# A helical minibinder for Shewanella NADH-quinone oxidoreductase subunit E

The site on Shewanella NADH-quinone oxidoreductase subunit E mixes leucines and isoleucines with lysines and acidic residues. A binder has to cover the nonpolar surface while leaving each nearby charge with a partner or access to water. All structures and binding effects described here are predicted, not measured.

Target sequence: MANRPQQAIPIALVETDASGLSEKEQHGIDALISHSPQLAGITIDALKLIQAERGWISDASLNALSIYTNIPVADLDSVATFYNLIFRQPVGTIVLHPCDGISCDLMGAEHIRQCLSHHLNINAGETTADNHFTLIPLPCLGACDKAPVMIANKQLFENMTETEIPELIRALGEVNK

Starting binder, 78 residues: SDLWDRILRLNDKAEEALDDPDAFEEVEREEHELLQEFLRRLENGDDDDDDLEFGFDFFLPMMAEAHAMYKARMRARS

A model of the two together, with the target as the first chain:
């Protein structure tokens, strides 16, 4: 008795299976695709969109995006690795964004960044050993009249002084444990 | 949402302005205005937007990347 030949079903034919992207991510990526004349032109924006939802770009996220967009995973990985604001490794629970603009530096922002680095024992772009804080300075945050400023935990901290940094870091250390 | 549309338009405008310092200065002004609006809505608990935190988490790296690309373009021209 002859059985039917087993027909392989290509994974690319199951578009509704989104491979682990959320509906929100799918909607956002669809919008990017509809605004772009070329699929390759949306690569970095799609990665930013996934990162906004997940915090960083894991291998699973990269594969899910590859399946959803039909962009080869190697191409996505090359873009993700090239841009240092696309995180291919986990970031800290709290990402610290002190201002590093020239106007902020006139108000003492460089000193604040140095105090943060010293207190956390990391340089800009690094994550603390306990994986709780990542330090990523951002340019001009639009609050120079209240500088030095920092964004952390979706809050704006203004008129920062060196003496408040230890308590501020302690308090931010309690967010999500 | 109106913030998401503004983010996408500003992202396009920033990419078009990378070679034009005057245009990029205008992008910077718009980035600051949009940042302030996000922070205002987040602080006030504006609940018209389940997507408010998502949009903010997209906007920050978008802004930082635009500035990094602009600096690289200006360095290449000097």
């Amino acid at each position: 008795m002859a059985n039917r030949p087993q027909q392989a079903i290509p994974i690319a034919l199951v578009e509704t299976d989104a491979s682990g992207l959320s509906e929100k991510e799918q909607h956002g990526i669809d919008a990017l695709i509809s605004h772009s004349p070329q699929l390759a032109g949306i690569t970095i924006d799609a990665l930013k969109l996934i990162q906004a939802e997940r915090g960083w770009i894991s291998d699973a996220s990269l594969n899910a995006l590859s399946i959803y967009t039909n962009i080869p995973v190697a191409d996505l990985d090359s873009v993700a690795t090239f841009y240092n604001l696309i995180f291919r490794q986990p970031v800290g629970t709290i990402v610290l964004h002190p201002c590093d603009g020239i106007s902020c530096d006139l108000m003492g922002a460089e000193h604040i960044r140095q105090c943060l680095s010293h207190h956390l024992n990391i340089n800009a772009g690094e994550t603390t050993a306990d994986n709780h804080f990542t330090l990523i300075p951002l340019p001009c945050l639009g609050a120079c009249d209240k500088a030095p400023v920092m964004i952390a935990n979706k809050q704006l901290f203004e008129n920062m002084t060196e003496t408040e940094i230890p308590e501020l870091i302690r308090a931010l250390g309690e967010v999500n444990k | 949402s109106d913030l998401w549309d503004r983010i996408l338009r500003l992202n396009d405008k920033a990419e078009e302005a990378l070679d034009d310092p005057d245009a990029f200065e205008e992008v910077e002004r718009e980035e600051h205005e949009l940042l302030q609006e996000f922070l205002r809505r987040l602080e006030n608990g504006d609940d018209d937007d389940d997507d408010l935190e998502f949009g903010f988490d997209f906007f920050l790296p978008m802004m930082a990347e635009a500035h990094a690309m602009y600096k690289a373009r200006m360095r290449a021209r000097s």

Each step mutates the baseline, the best design so far, and its mutations carry forward only if the variant improves on it.

## Helix 3 and its flanking contacts

Step 1 combines L8N, Q36L and F56L. Binder F56, on helix 3, rests on target I151 and K154. L8, on helix 1, grazes target L32, and Q36, on helix 2, grazes target G142 and A143. On this prediction, the set would weaken binding. No reliable pose emerges, though a smaller side chain at 56 may cover I151 less well.

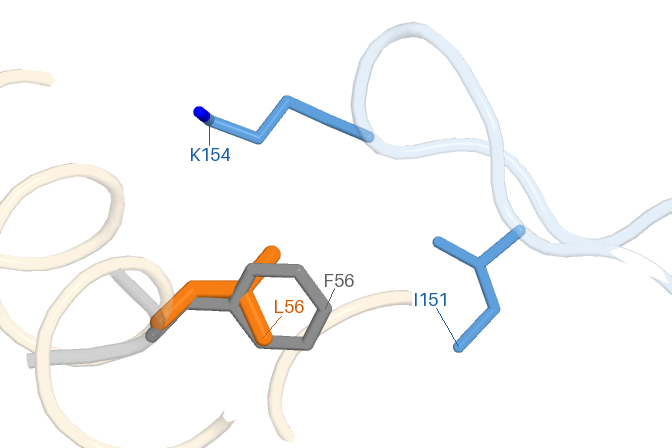
F56L beside target I151 and K154, with the old side chain gray, the new one orange and target residues blue. Here and below, any dashes link polar atoms that lie close in one sampled model; the text counts only contacts that most of the models share.

Step 2 makes N11F, E53M and D57E. Binder N11 hydrogen-bonds to target D45, binder E53 leans on target K154, and D57 touches target A52 and forms a salt bridge with K154. With these in place, the binder is predicted to fall far short of the baseline. Its placement is uncertain, but phenylalanine cannot supply the hydrogen bond to D45.

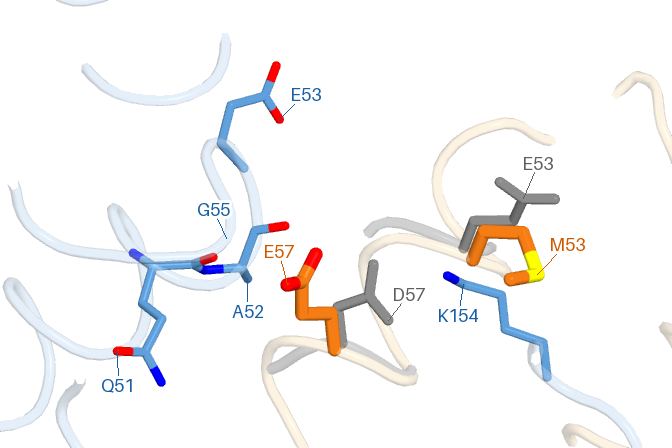
D57E and E53M, overlaid on the earlier pose, near target Q51, A52, E53 and K154.

Step 3 introduces L39N, F54Y and F58G. L39 contacts target L156, F54 sits among target K24, L49, A52 and E53, and F58 covers target K48 and L49. The variant may well bind far less avidly, by this prediction. The complex is unresolved, and lost nonpolar surface at 39 and 58 is a plausible cause, along with glycine's tendency to loosen helices.

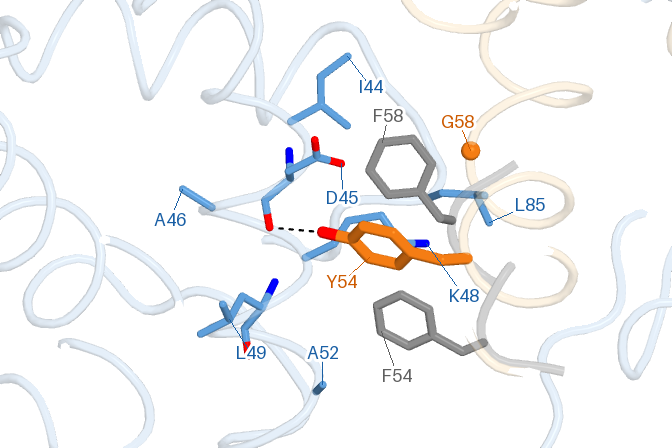
F54Y and F58G near target D45, K48, L49 and A52.

Step 4 pairs E65Q with H67L. E65 lies against target I44 and Y83 and forms a salt bridge with K48, while H67 has no consistent partner. The prediction is that the pair would make binding much weaker. No dependable structure results, but neutralizing 65 probably costs the attraction to K48.

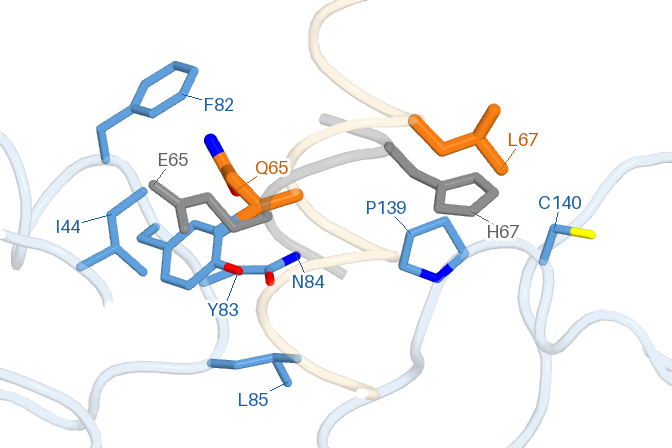
E65Q and H67L near target I44, Y83, L85 and P139.

Step 5 tries L42I, D57Y and M62L. L42 brushes target K154, D57 pairs with that lysine and touches target A52, and M62 brushes target K48. So mutated, the binder is expected to underperform the baseline badly. With no trustworthy pose, the cause stays open.

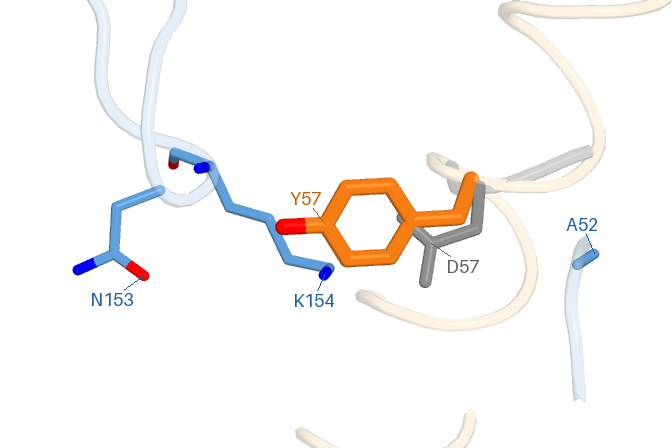
D57Y, overlaid on the earlier pose, near target A52, N153 and K154.

Step 6 makes F54R, D57N and H67Y, replacing the ring beside target L49 and A52, the partner of target K154, and a histidine with no lasting contact. The modelled binder may well hold the target far less avidly. The new contacts are unknown, though arginine at 54 could be unwelcome near target K24.

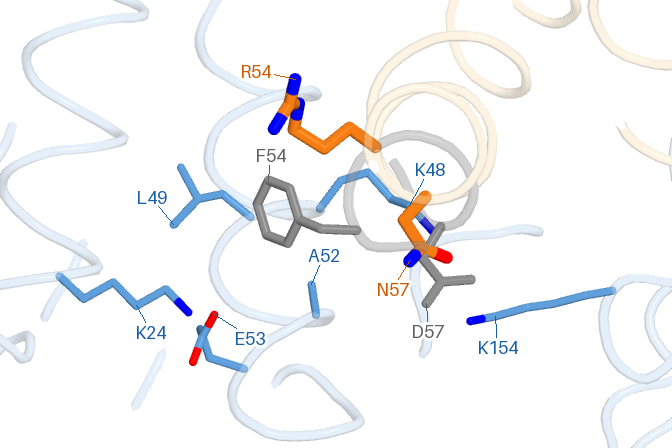
F54R and D57N near target K24, L49, A52, E53 and K154.

## The target helix from D45 to E53

Step 7 combines E15R, D57R and F58Y. E15 has no regular contact, D57 meets target A52 and K154, and F58 lies over target K48 and L49. On this prediction, the mutations would strengthen binding, and all three enter the baseline.

R15 forms a salt bridge with target D45, despite sitting near the positive K48. R57 rests on target A52 and hydrogen-bonds to its backbone, and Y58 keeps the old ring's contacts. Binder E53 takes over the salt bridge to target K154, while F56 loses touch with that lysine and L60 with target I151. The new polar contacts probably outweigh these losses, but no single mutation can be credited.

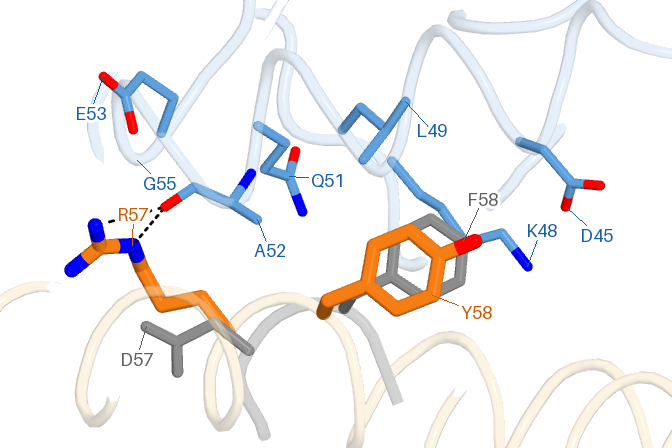
F58Y and D57R near target K48, L49, A52 and E53.

Step 8 introduces F54E, P61V and M62E. F54 contacts target L49, A52 and E53, P61 contacts target L85, and M62 skims target K48. With these in place, the binder is computed to trail the baseline by a wide margin. E54 gains a salt bridge to target K24 and E62 one to K48, which V61 also touches. However, E54 leaves L49 and sits near the like charge of target E53, suggesting that added salt bridges do not repay repulsion and lost packing.

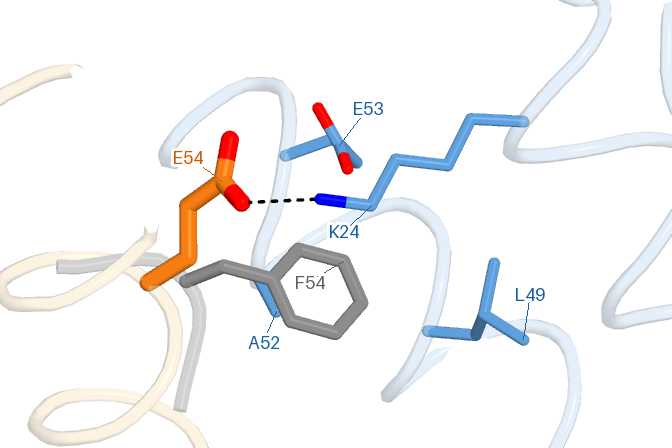
F54E among target K24, L49, A52 and E53.

Step 9 joins D51H to F54E and M62E. D51 and M62 lightly touch target K24 and K48 respectively, and F54 rests on target L49, A52 and E53. This binder may well bind much less avidly, the prediction suggests. It has no settled pose, but the two glutamates shared with step 8 are the natural suspects.

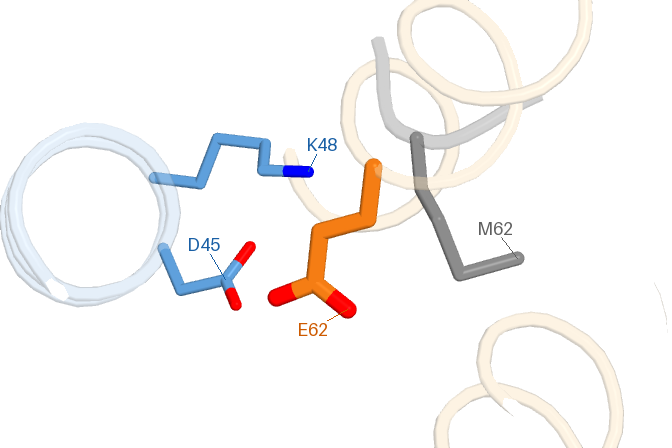
M62E, overlaid on the earlier pose, near target D45 and K48.

Step 10 makes L39A, F56H and R57E. L39 lies on target L156, F56 grazes target I151, and R57 bonds to the backbone of target A52. As predicted, these would weaken binding greatly. The geometry is uncertain, but glutamate cannot donate arginine's hydrogen bond, and alanine offers L156 little surface.

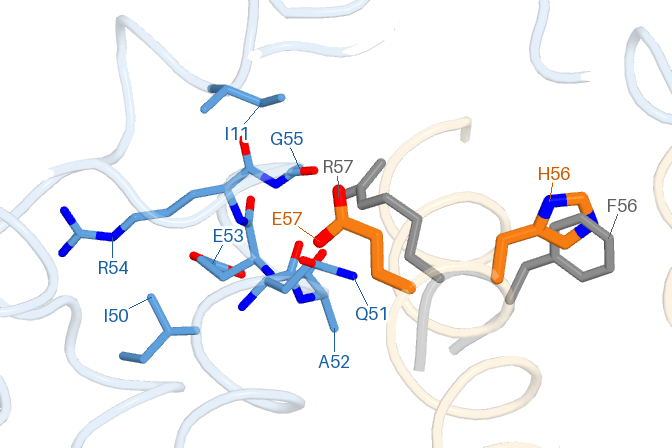
R57E and F56H, overlaid on the earlier pose, near target Q51, A52, E53 and R54.

## The surfaces around target L32, L49 and L85

Step 11 combines L8F, P61L and A64M. L8 has no persistent contact in this baseline, while P61 and A64 both touch target L85. With these in place, the binder is predicted to outperform the baseline by a large margin, and it becomes the new baseline.

F8 reaches target A31, L32 and H35. L61 lies along target K48, Q51 and A52, and M64 spans target L85, I136 and L138. Binder E65 also meets L85, although H32 loses a hydrogen bond to the backbone of target G142. Larger side chains probably bury more nonpolar surface, and removing proline may steady helix 3. The gain belongs to the set as a whole.

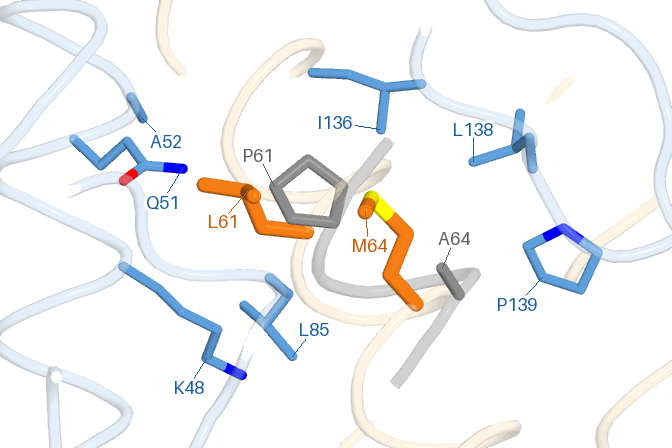
P61L and A64M near target K48, Q51, A52, L85, I136 and L138.

Step 12 pairs F54H with M62F. F54 nestles among target K24, L49, A52 and E53, and M62 just reaches target K48. With this pair, the modelled binder may well bind less avidly. H54 keeps the same neighbors and adds a hydrogen bond to the backbone of L49, while F62 makes only marginal contact. The contacts do not explain the decline, though burying a more polar ring may carry a cost.

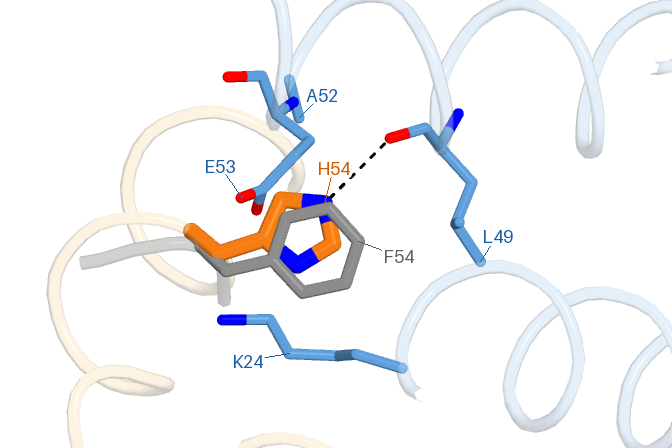
F54H among target K24, L49, A52 and E53.

Step 13 tries F8L, H32L and L61F. F8 covers target A31, L32 and H35, binder H32 touches target L141 and bonds to its backbone, and L61 meets target K48, Q51 and A52. On this prediction, binding would be much weaker. Binder L8 retains only H35, F61 only K48, and binder L32 touches L141 without the hydrogen bond. E65 also leaves target L85. Fit appears to matter more than hydrophobicity alone.

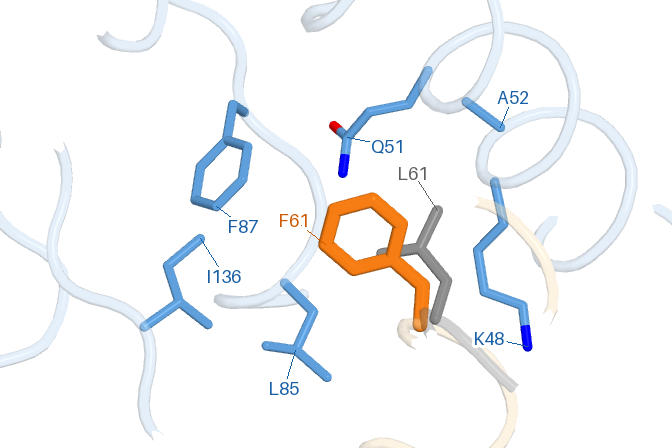
L61F near target K48, Q51, A52 and L85.

Step 14 makes E31A, F56L and Y58N. E31 has no stable partner, F56 rests on target I151, and Y58 covers target K48 and L49. Carrying these, the binder is expected to perform far below the baseline. No clear pose is available, but removing two interface rings likely leaves gaps.

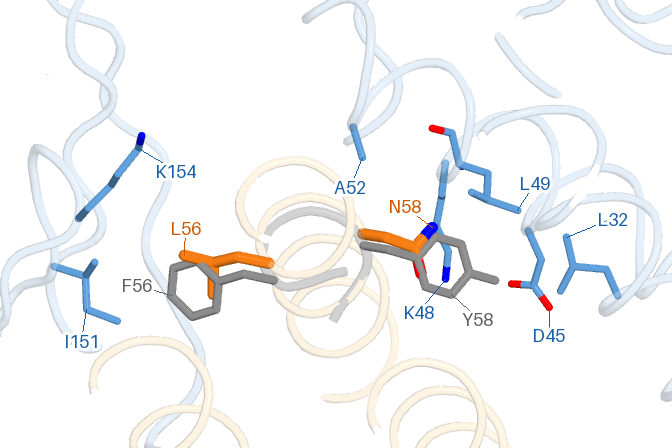
Y58N and F56L near target K48, L49, I151 and K154.

## Target K48 and its surroundings

Step 15 pairs P21A with M62N. P21, on helix 2, makes no sustained contact, and M62 grazes target K48. The binder may well bind more avidly in this prediction, so both mutations are kept. N62 hydrogen-bonds to K48, while A21 still lacks a partner. A small neutral acceptor may suit the lysine's tip, but alanine could also help by stabilizing helix 2.

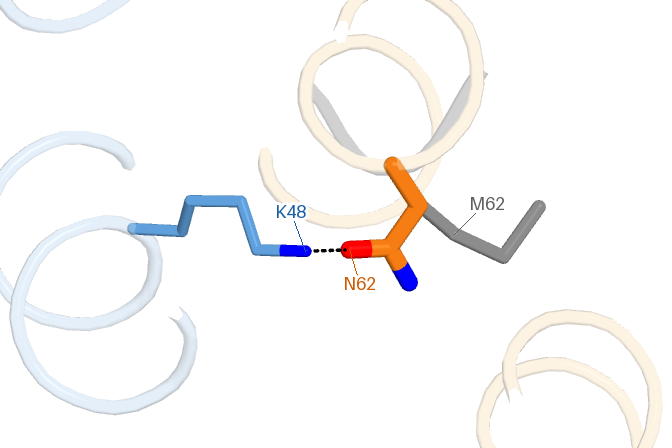
M62N beside target K48.

Step 16 introduces F8E, Y58H and H67F. F8 contacts target A31, L32 and H35, Y58 contacts target K48 and L49, and H67 now rests on target P139. These are predicted to make binding far weaker. The arrangement is unresolved, though a charge facing A31 and L32 is a likely liability.

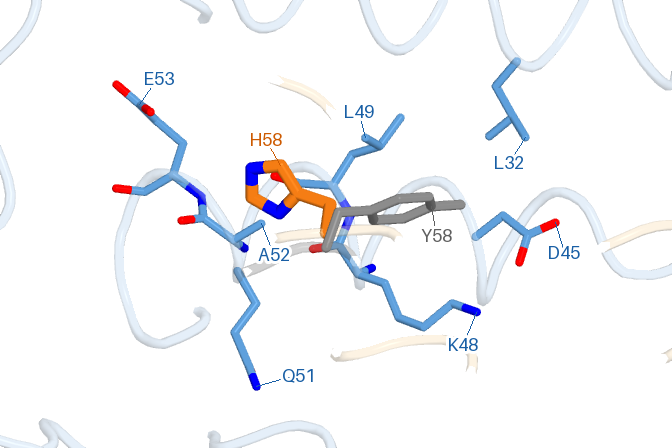
Y58H, overlaid on the earlier pose, near target D45, K48, L49 and A52.

Step 17 makes R15L, L42A and E65K. R15 pairs with target D45, and L42 leans on target K154. E65 pairs with target K48, touches L85 and lies near D45. With these in place, the binder is computed to underperform the baseline severely. No credible pose emerges, but neither salt bridge can survive these substitutions, and K65 may repel K48.

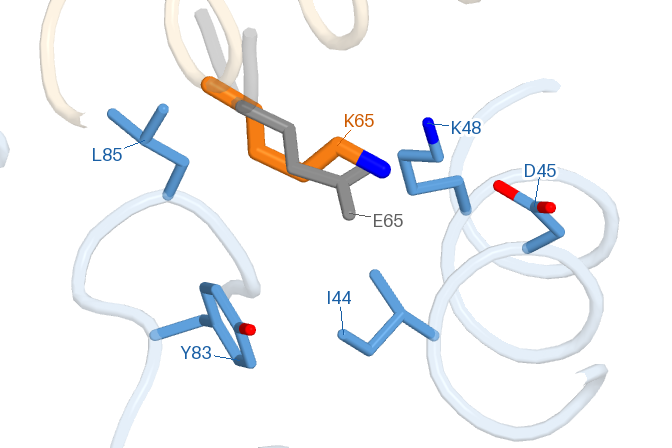
E65K near target I44, D45, K48, Y83 and L85.

Step 18 combines F54I, Y58F and E65V. F54 contacts target K24, L49, A52 and E53, Y58 covers target K48 and L49, and E65 meets target K48 and L85. The modelled variant may well bind far less avidly. F58 preserves its contacts, but I54 loses L49 and A52, and V65 touches K48 without a salt bridge. Binder N11 gains a hydrogen bond to target D45, while D12 loses one to target H35 and L61 leaves A52. The changes at 54 and 65 seem the likeliest causes.

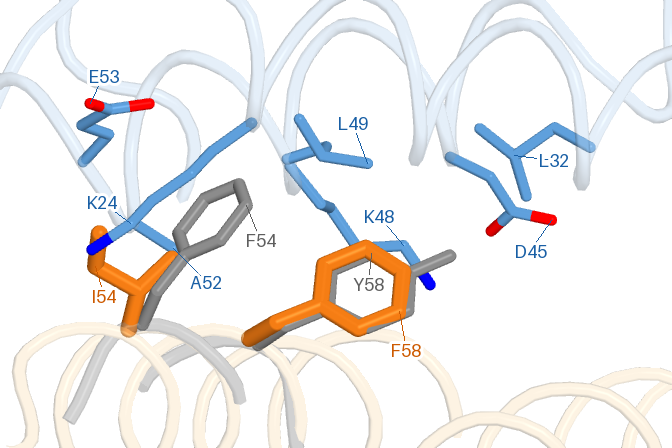
Y58F and F54I near target K24, K48, L49, A52 and E53.

## The whole interface

The best design comes from step 15 and carries L8F, E15R, P21A, D57R, F58Y, P61L, M62N and A64M. It is predicted to bind far better than the start, and its interface is modelled with confidence.

Final sequence: SDLWDRIFRLNDKAREALDDADAFEEVEREEHELLQEFLRRLENGDDDDDDLEFGFRYFLLNMMEAHAMYKARMRARS

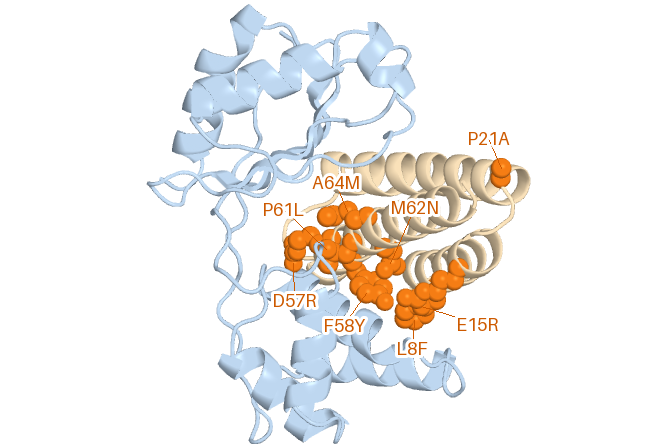
The final complex, with the target pale blue, the binder pale orange and side chains that differ from the start as orange spheres.

The predictions favor a broad nonpolar face on helix 3: phenylalanine at 54 against target L49 and A52, a large aromatic at 58 over K48 and L49, leucine at 61, and methionine at 64 reaching target L85, I136 and L138. Binder F8 extends this face to target A31, L32 and H35, while L35, L39 and F56 cover target L141, L156 and I151.

Around it, they favor matched polar partners: R15 for target D45, N62 and E65 for target K48, binder E53 for target K154, and R57 for target E53 and the A52 backbone.

They disfavor replacing F54, shrinking the side chains at 8, 39, 56 or 58, and removing the acid at 65. Because every step changes several residues, these preferences are inferences from combinations.